Q: The target is diaminohydroxyphosphoribosylaminopyrimidine deaminase from Alphaproteobacteria, possibly just one domain, and the binder is an antibody Fv.

Target sequence: MPKLKADEFYMRRALELAQAQLGRTEPNPAVGCVLVRKGAIVGEGVTADGGRPHAETQAIKMAGSRAQQATAYVTLEPCSHYGQTPPCAKALIEAGIARCVIACIDPYPQVNWRGAALLQESGIDTVIGCCENEALELNAKFFKQVLAK

Starting design: VH: DVQLQESGPSLVKPSQTLSLTCSVTGDSVTNNIWSWIRKFPGNRLEYMGYVSPSGSTYYNPSLKSRISITRDTSKNQYYLDLNSVTTEDTATYYCANLQLAYWGQGTLVTVSA VL: DIVLTQSPATLSVTPGNSVSLSCRASQSVVFMLHWYQQKSHESPRLLIKAADILESGIPSRFSGSGSGTDFTLSINSVETEDFGMYFCQQDTKQLRTFGGGTKLEIK

Folding the sequences together gives this model.
């Protein structure tokens, strides 16, 4: 499968997972994450009810050692800051992800481009914009609420 | 409250490097992603690029071979260097945060022989 | 690059009247469209973020609407301090782009 079409295929799977959780994840956005290695899904995650655990953490846990050298498909830019748990960008780095495909950048100023920058600086091949409009529309209500504050 | 102030020369000769400083107060240069924007005569605005807290950068592809954005965390400043300038680089240069919500006052740089 | 086309280029208005300014994007920016005012000798001032969210400290006579490719900035009952340039800006992509501006001028 060509790289662009394969990226869209796996990102749409991540978006489906996120869509199923929409409205249940407050105060967090609904995020989907799919880990792929050698053409196979090795991990999946979606923001759990109430916002924790995060999609990325669940996907990494499911994949175990198979996360090493995998491609991560994430519907929203992984967070870069500490909250109740360590940053998801750091979790992806520590899992040994080789490539991260991000659907949309988080418009929230605390995150905005910082997660992507952290991944890029660690040497992860980072691609931004796959299914971007669909991902922005998915969480538009949440993003507008946080931007209005 | 965050404040940004541009400084540097107002006149640069063609082929030289345009170098500007943005001084940040009310926030650490390491806490945000910081931008450079310019406004040409005739009111056209152009986003030039940014530098992240870790020092990684993004540059407008139209400028990528000539532009460098760096920062100095000890001085709480970030910088613009634009190489090989021509009269077409005459503009008012602004520093701003990534979201373009906080802007410096702007500094007019004229490129002229 | 996402091209933002603003119209009209110049809009003459008598204070007290209402106006609408248009911004059209060459491709969808969803809601990631922002409006700025720039008066002579001042830096740009953010008015509206994310299509329709009024920035803190901006008078309520300003409002924004639209999504996708077509966006509008409205000013109800224009005041004399409102004259100046108005720009739209998008940030759906790493490369931010601006519209060419609309000059709002008296009469």
């Amino acid at each position: 499968m060509p790289k662009l079409k394969a990226d869209e295929f796996y990102m749409r799977r991540a978006l489906e997972l996120a869509q199923a959780q929409l409205g249940r994840t407050e105060p967090n956005p609904a995020v989907g994450c799919v880990l792929v290695r050698k053409g196979a899904i090795v991990g999946e995650g979606v923001t759990a009810d109430g916002g924790r655990p995060h999609a990325e953490t669940q996907a990494i846990k499911m994949a175990g050692s198979r996360a090493q050298q995998a491609t991560a498909y994430v519907t929203l830019e992984p967070c870069s800051h500490y909250g109740q748990t360590p940053p998801c960008a750091k979790a992806l780095i520590e899992a040994g992800i080789a490539r991260c495909v991000i659907a949309c950048i988080d418009p929230y100023p605390q995150v905005n481009w910082r997660g992507a920058a952290l991944l890029q600086e660690s040497g992860i091949d980072t691609v931004i914009g796959c299914c971007e409009n669909e991902a922005l529309e998915l969480n538009a209500k949440f993003f507008k609420q946080v931007l209005a504050k | 409250d965050v404040q940004l102030q541009e400084s540097g020369p107002s006149l640069v000769k063609p082929s030289q490097t345009l170098s500007l400083t943005c001084s940040v107060t009310g926030d650490s240069v390491t806490n945000n992603i910081w931008s450079w924007i310019r406004k040409f005569p005739g009111n056209r605005l152009e986003y030039m690029g940014y530098v992240s807290p870790s020092g990684s950068t993004y540059y407008n592809p139209s400028l990528k071979s000539r532009i460098s954005i760096t920062r100095d965390t000890s001085k709480n400043q970030y910088y613009l260097d634009l190489n090989s300038v021509t009269t077409e680089d005459t503009a008012t240069y602004y520093c701003a945060n990534l979201q373009l919500a906080y802007w410096g006052q702007g500094t007019l740089v004229t490129v002229s022989a | 690059d996402i091209v933002l086309t603003q119209s009209p280029a110049t809009l003459s208005v008598t204070p007290g009247n209402s106006v609408s300014l248009s911004c059209r994007a060459s491709q969808s920016v969803v809601f990631m469209l922002h409006w700025y005012q720039q008066k002579s000798h001042e830096s740009p001032r953010l008015l509206i973020k994310a299509a329709d969210i009024l920035e803190s400290g901006i008078p309520s006579r300003f409002s924004g609407s639209g999504s996708g490719t077509d966006f509008t900035l409205s000013i109800n009952s224009v005041e004399t301090e409102d004259f100046g340039m108005y720009f739209c800006q998008q940030d759906t992509k790493q490369l931010r782009t601006f519209g060419g501006g609309t000059k709002l001028e008296i009469k």

How does it sit?

A: All structures and binding effects here are computed, not measured. H: and L: mark the binder's heavy and light chains, each numbered sequentially; unprefixed residues are the target's.

H:I33, H:Y50, H:L98 and L:Q94 gather around W113 in a target loop, with hydrogen bonds to N112 and R114 alongside. The light chain lies along the helical stretch from E132 to A148, forming salt bridges from L:K93 to E132 and from L:D52 to K144.

Q: L:A50 in CDR-L2 only grazes K144 and L147. What does L:A50->E do?

A: Predicted binding is far weaker, with no reliable pose. Glutamate could in principle pair with K144, but it may be too long and polar to fit beside L147.

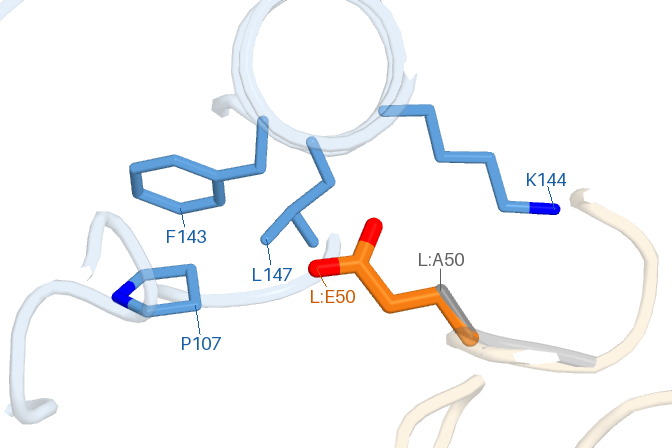
L:A50->E overlaid on the earlier pose near K144 and L147, with the old side chain gray, the new one orange and target residues blue. Dashes in these pictures mark polar contacts in a single prediction; the text follows the consensus of the predictions, so the two can differ.

Q: L:S28 in CDR-L1 brushes N133. What about L:S28->Y?

A: This design is expected to be a much weaker binder. Its placement becomes uncertain, which the serine's slight contact does little to explain.

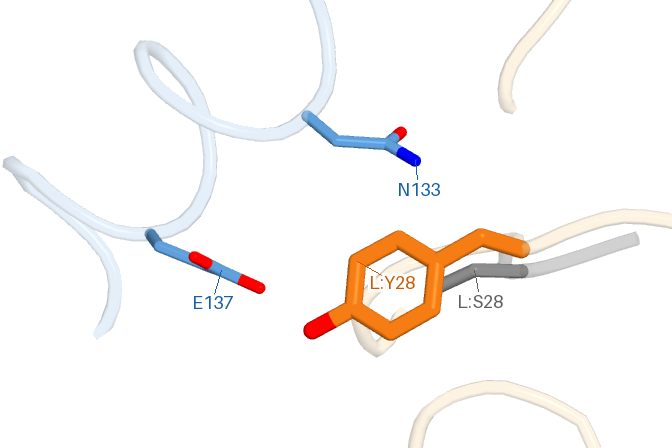
L:S28->Y overlaid on the earlier pose, with N133 and E137.

Q: L:I53 in CDR-L2 rests against K144, L147 and A148. How does L:I53->W fare?

A: It is predicted to bind far worse, and no dependable pose emerges. The broad indole may not fit where isoleucine meets the helix end.

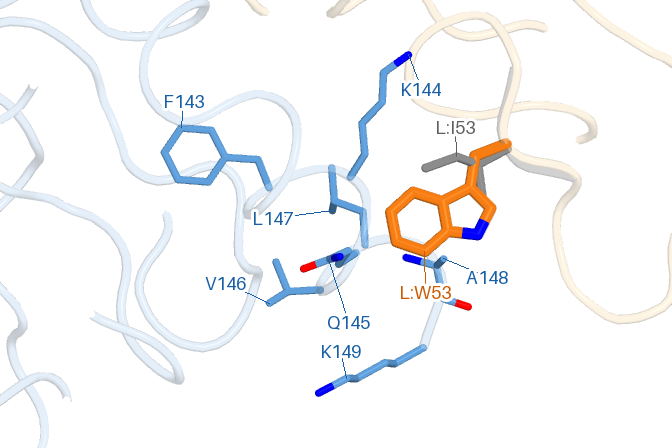
L:I53->W overlaid on the earlier pose near K144, L147 and A148.

Q: And L:I53->Y, against those same residues?

A: Predicted binding is again much weaker, with the pose unresolved. Both aromatics fare badly, suggesting that this spot suits a compact aliphatic side chain.

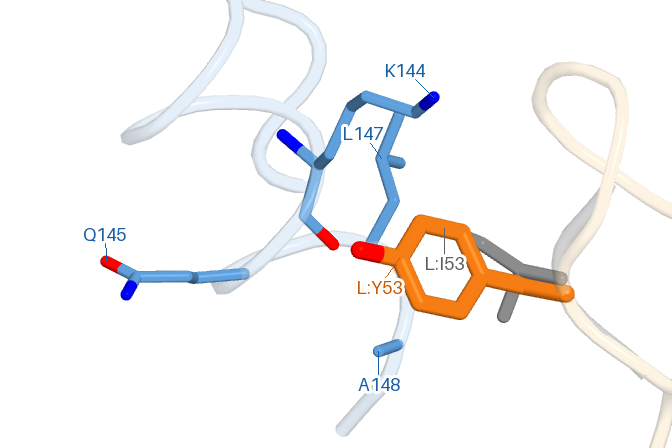
L:I53->Y with K144, L147 and A148.

Q: H:L98 in CDR-H3 packs against W113. What happens with H:L98->Y?

A: The edit is predicted to impair binding severely, leaving no trustworthy pose. Tyrosine can stack on tryptophan, but several binder residues already surround W113, so room is probably short.

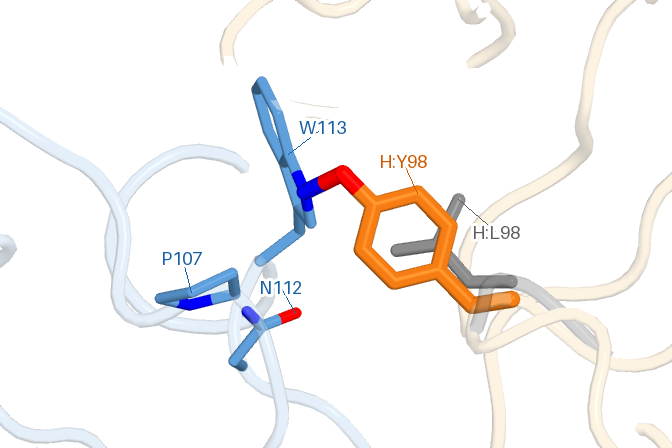
H:L98->Y with P107, N112 and W113.

Q: H:S54 in CDR-H2 lies against E121. What does H:S54->D give?

A: The design is predicted to bind worse and cannot be placed with confidence. Repulsion between the two carboxylates is a likely cause.

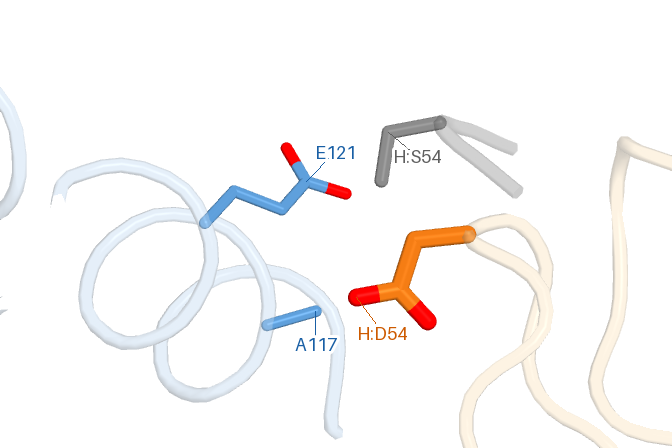
H:S54->D with A117 and E121.

Q: H:N31 in CDR-H1 makes a backbone hydrogen bond with R114. What about H:N31->L?

A: Predicted binding is weaker, and the pose is uncertain. A backbone bond could survive substitution, so that contact offers no clear explanation.

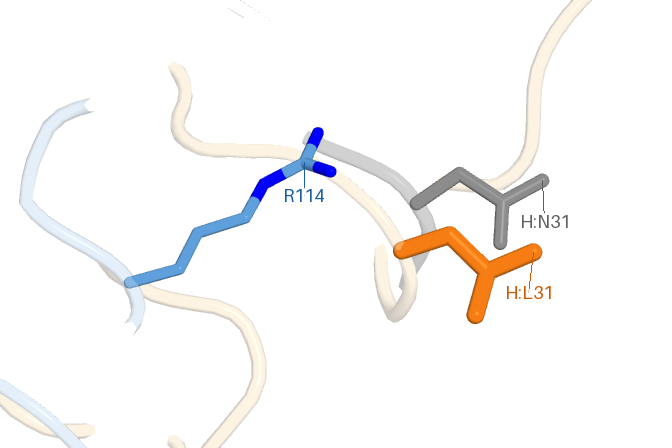
H:N31->L overlaid on the earlier pose beside R114.

Q: L:T92 in CDR-L3 has only glancing contact with E132 and L136. How does L:T92->I do?

A: It is predicted to improve binding and becomes the best design so far. Isoleucine packs against both residues, although H:S54 loses its packing on E121. Trading a hydroxyl for more hydrocarbon probably covers L136 and the stem of E132 better.

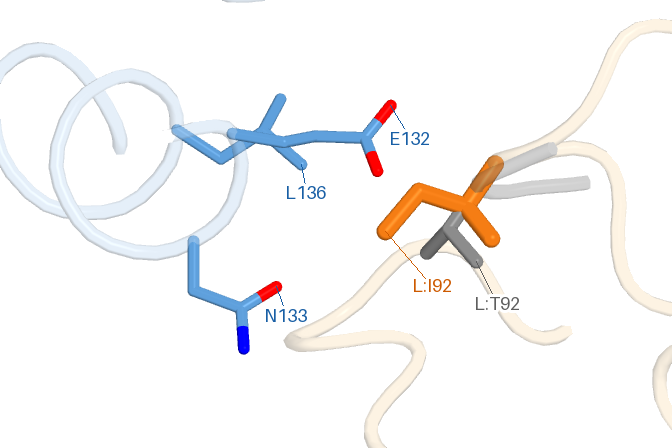
L:T92->I with E132, N133 and L136.

Q: With L:I92 carried forward, H:I33 in CDR-H1 touches W113 and R114. What does H:I33->G do?

A: This is expected to be a weaker binder. Glycine makes no lasting contact and the pose shifts. L:K49 gains packing on L147, but the hydrogen bonds from H:N31 to R114 and from H:S52 and H:S54 to E121 disappear. The isoleucine seems to help seat the heavy chain.

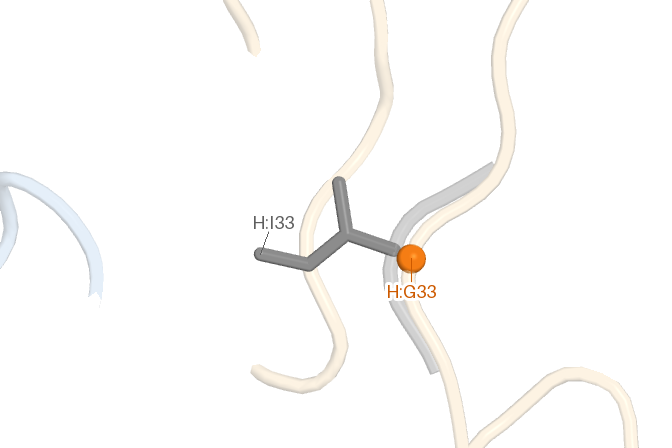
H:I33->G with the old binder overlaid on the new pose and no target residue close enough to draw.

Q: H:P53 in CDR-H2 scarcely reaches R114. What about H:P53->F?

A: Predicted binding is much stronger, making this the best design so far. Phenylalanine packs against R114 and A117. Its ring likely covers helix surface that proline leaves open, and aromatic faces pair well with arginine.

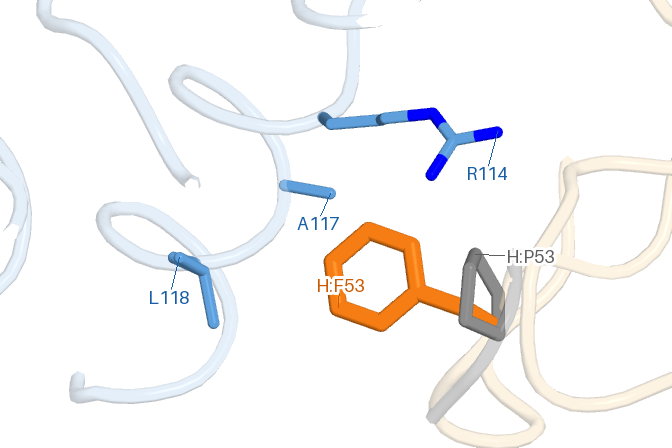
H:P53->F with R114, A117 and L118.

Q: The design now carries L:I92 and H:F53. L:F31 in CDR-L1 nestles among L136, A140, F143 and K144. What follows from L:F31->Y?

A: It is predicted to bind far worse, with no settled pose. Only a hydroxyl is added, which suggests a snug, largely nonpolar pocket lacking room or a partner for it.

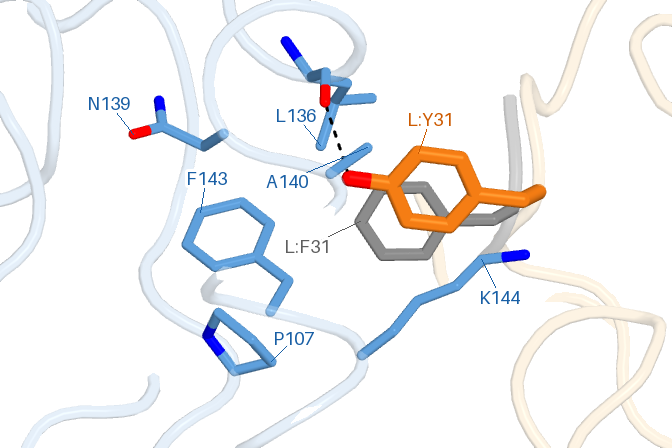
L:F31->Y with L136, A140, F143 and K144.

Q: Back at L:S28, which skims N133, what does L:S28->A do?

A: The edit is predicted to impair binding, although alanine keeps the same faint contact. Since larger and smaller replacements both lose ground, serine's small polar side chain may support the loop, but the contacts do not establish that.

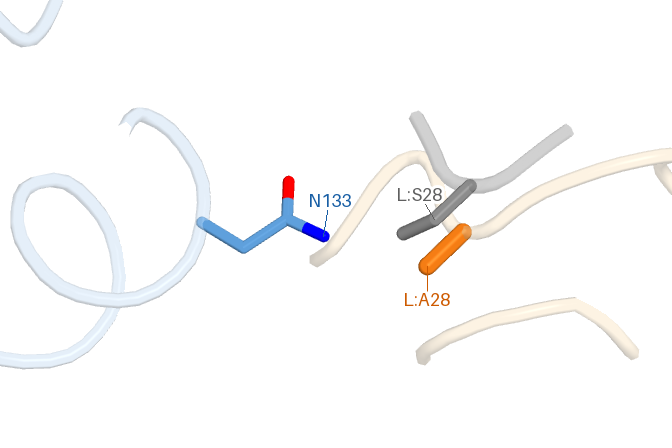
L:S28->A beside N133.

Q: In the best design so far, H:S54 hydrogen bonds to E121. How does H:S54->H fare?

A: Predicted binding is weaker. Histidine packs against L118 and E121 but gives up the hydrogen bond, and its polar ring perhaps fits too poorly to compensate.

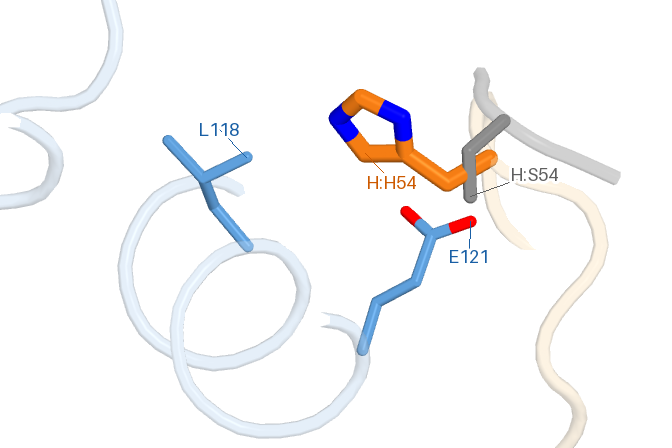
H:S54->H with L118 and E121.

Q: L:V30 in CDR-L1 sits against N133 and L136. What about L:V30->A?

A: Predicted binding is about the same, so valine stays. Alanine still packs on L136, while its backbone and L:S28 both gain hydrogen bonds to N133. These may offset the lost bulk.

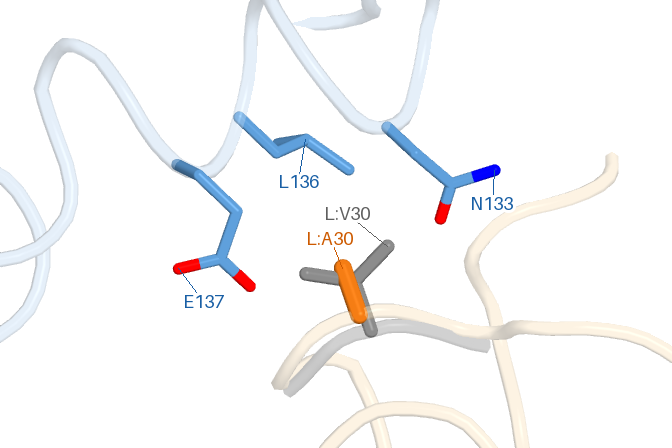
L:V30->A with N133, L136 and E137.

Q: What if H:S54, with its hydrogen bond to E121, takes the edit H:S54->I?

A: The result is expected to be a stronger binder and is the new best design so far. Isoleucine packs against A117, L118 and E121. Taken with aspartate and histidine, this suggests that a well-fitted nonpolar side chain can outweigh the hydrogen bond, whereas charge or a polar ring does not.

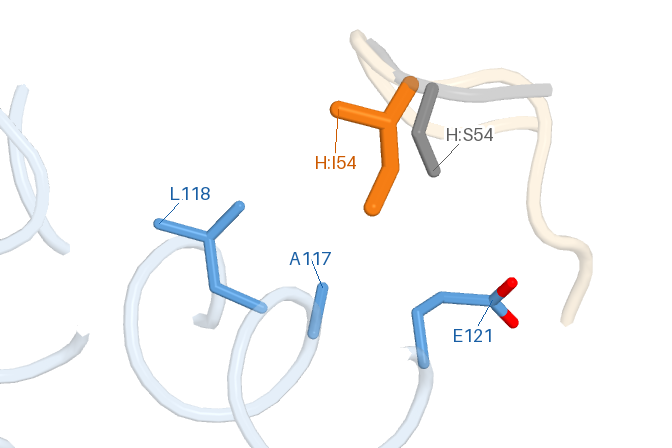
H:S54->I with A117, L118 and E121.

Q: H:I54 is kept too. L:M32 in CDR-L1 leans on P107. What does L:M32->W do?

A: It is predicted to impair binding greatly, and no convincing pose remains. Flexible methionine probably fits a space that rigid, bulky tryptophan cannot.

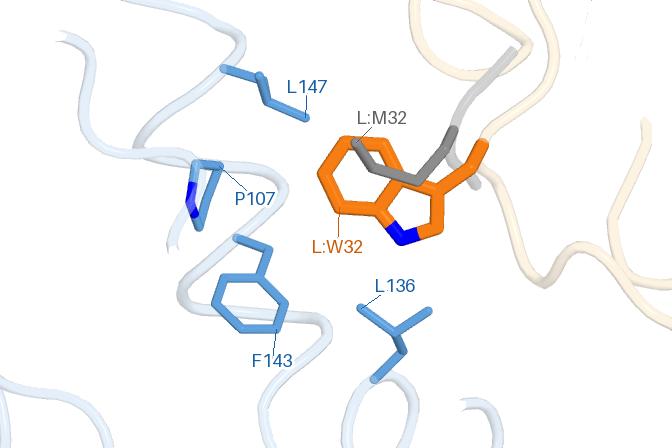
L:M32->W with P107, L136, F143 and L147.

Q: L:I92 packs against E132 and L136. What about reverting it with L:I92->T?

A: That design is predicted to bind worse. Threonine again only grazes both residues, supporting the idea that isoleucine's packing still matters alongside the heavy-chain edits.

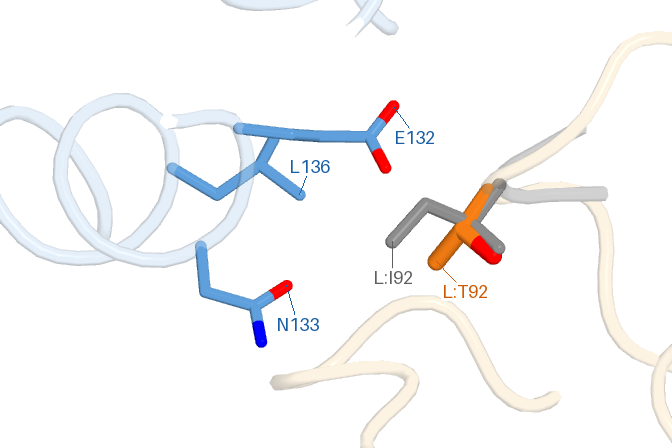
L:I92->T with E132, N133 and L136.

Q: Which design is best overall?

A: The one combining L:T92->I, H:P53->F and H:S54->I. It is expected to be a much stronger binder than the start, and its interface is confidently modelled. Here H:F53 packs against R114 and L118, beside H:I54.

Final design: VH: DVQLQESGPSLVKPSQTLSLTCSVTGDSVTNNIWSWIRKFPGNRLEYMGYVSFIGSTYYNPSLKSRISITRDTSKNQYYLDLNSVTTEDTATYYCANLQLAYWGQGTLVTVSA VL: DIVLTQSPATLSVTPGNSVSLSCRASQSVVFMLHWYQQKSHESPRLLIKAADILESGIPSRFSGSGSGTDFTLSINSVETEDFGMYFCQQDIKQLRTFGGGTKLEIK

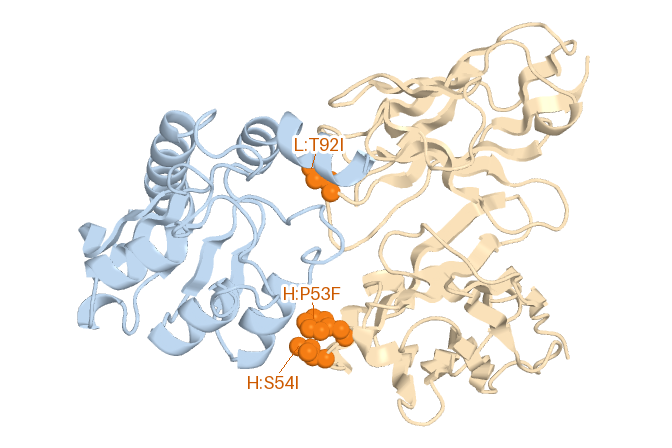
The whole final complex, with the target pale blue, the binder pale orange and side chains that differ from the start as orange spheres.

Q: What does this target want from a binder?

A: The predictions favor nonpolar coverage of two helical patches: an aromatic at H:53 and a branched aliphatic at H:54 over R114, A117, L118 and E121, and isoleucine at L:92 against E132 and L136.

They also favor keeping H:I33 and H:L98 around W113, L:F31 in its pocket, L:M32 on P107, L:I53 at the helix end, and small residues at L:S28 and L:A50. The hydrogen bonds to N112 and R114 and the salt bridges to E132 and K144 are present in both the starting and final models. L:30 accepts valine or alanine.

They disfavor large aromatics at L:28, L:32, L:53 and H:98, a hydroxyl on L:F31, glutamate at L:50, and aspartate or histidine at H:54. Leucine at H:31, glycine at H:33 and alanine at L:28 are also predicted to weaken binding.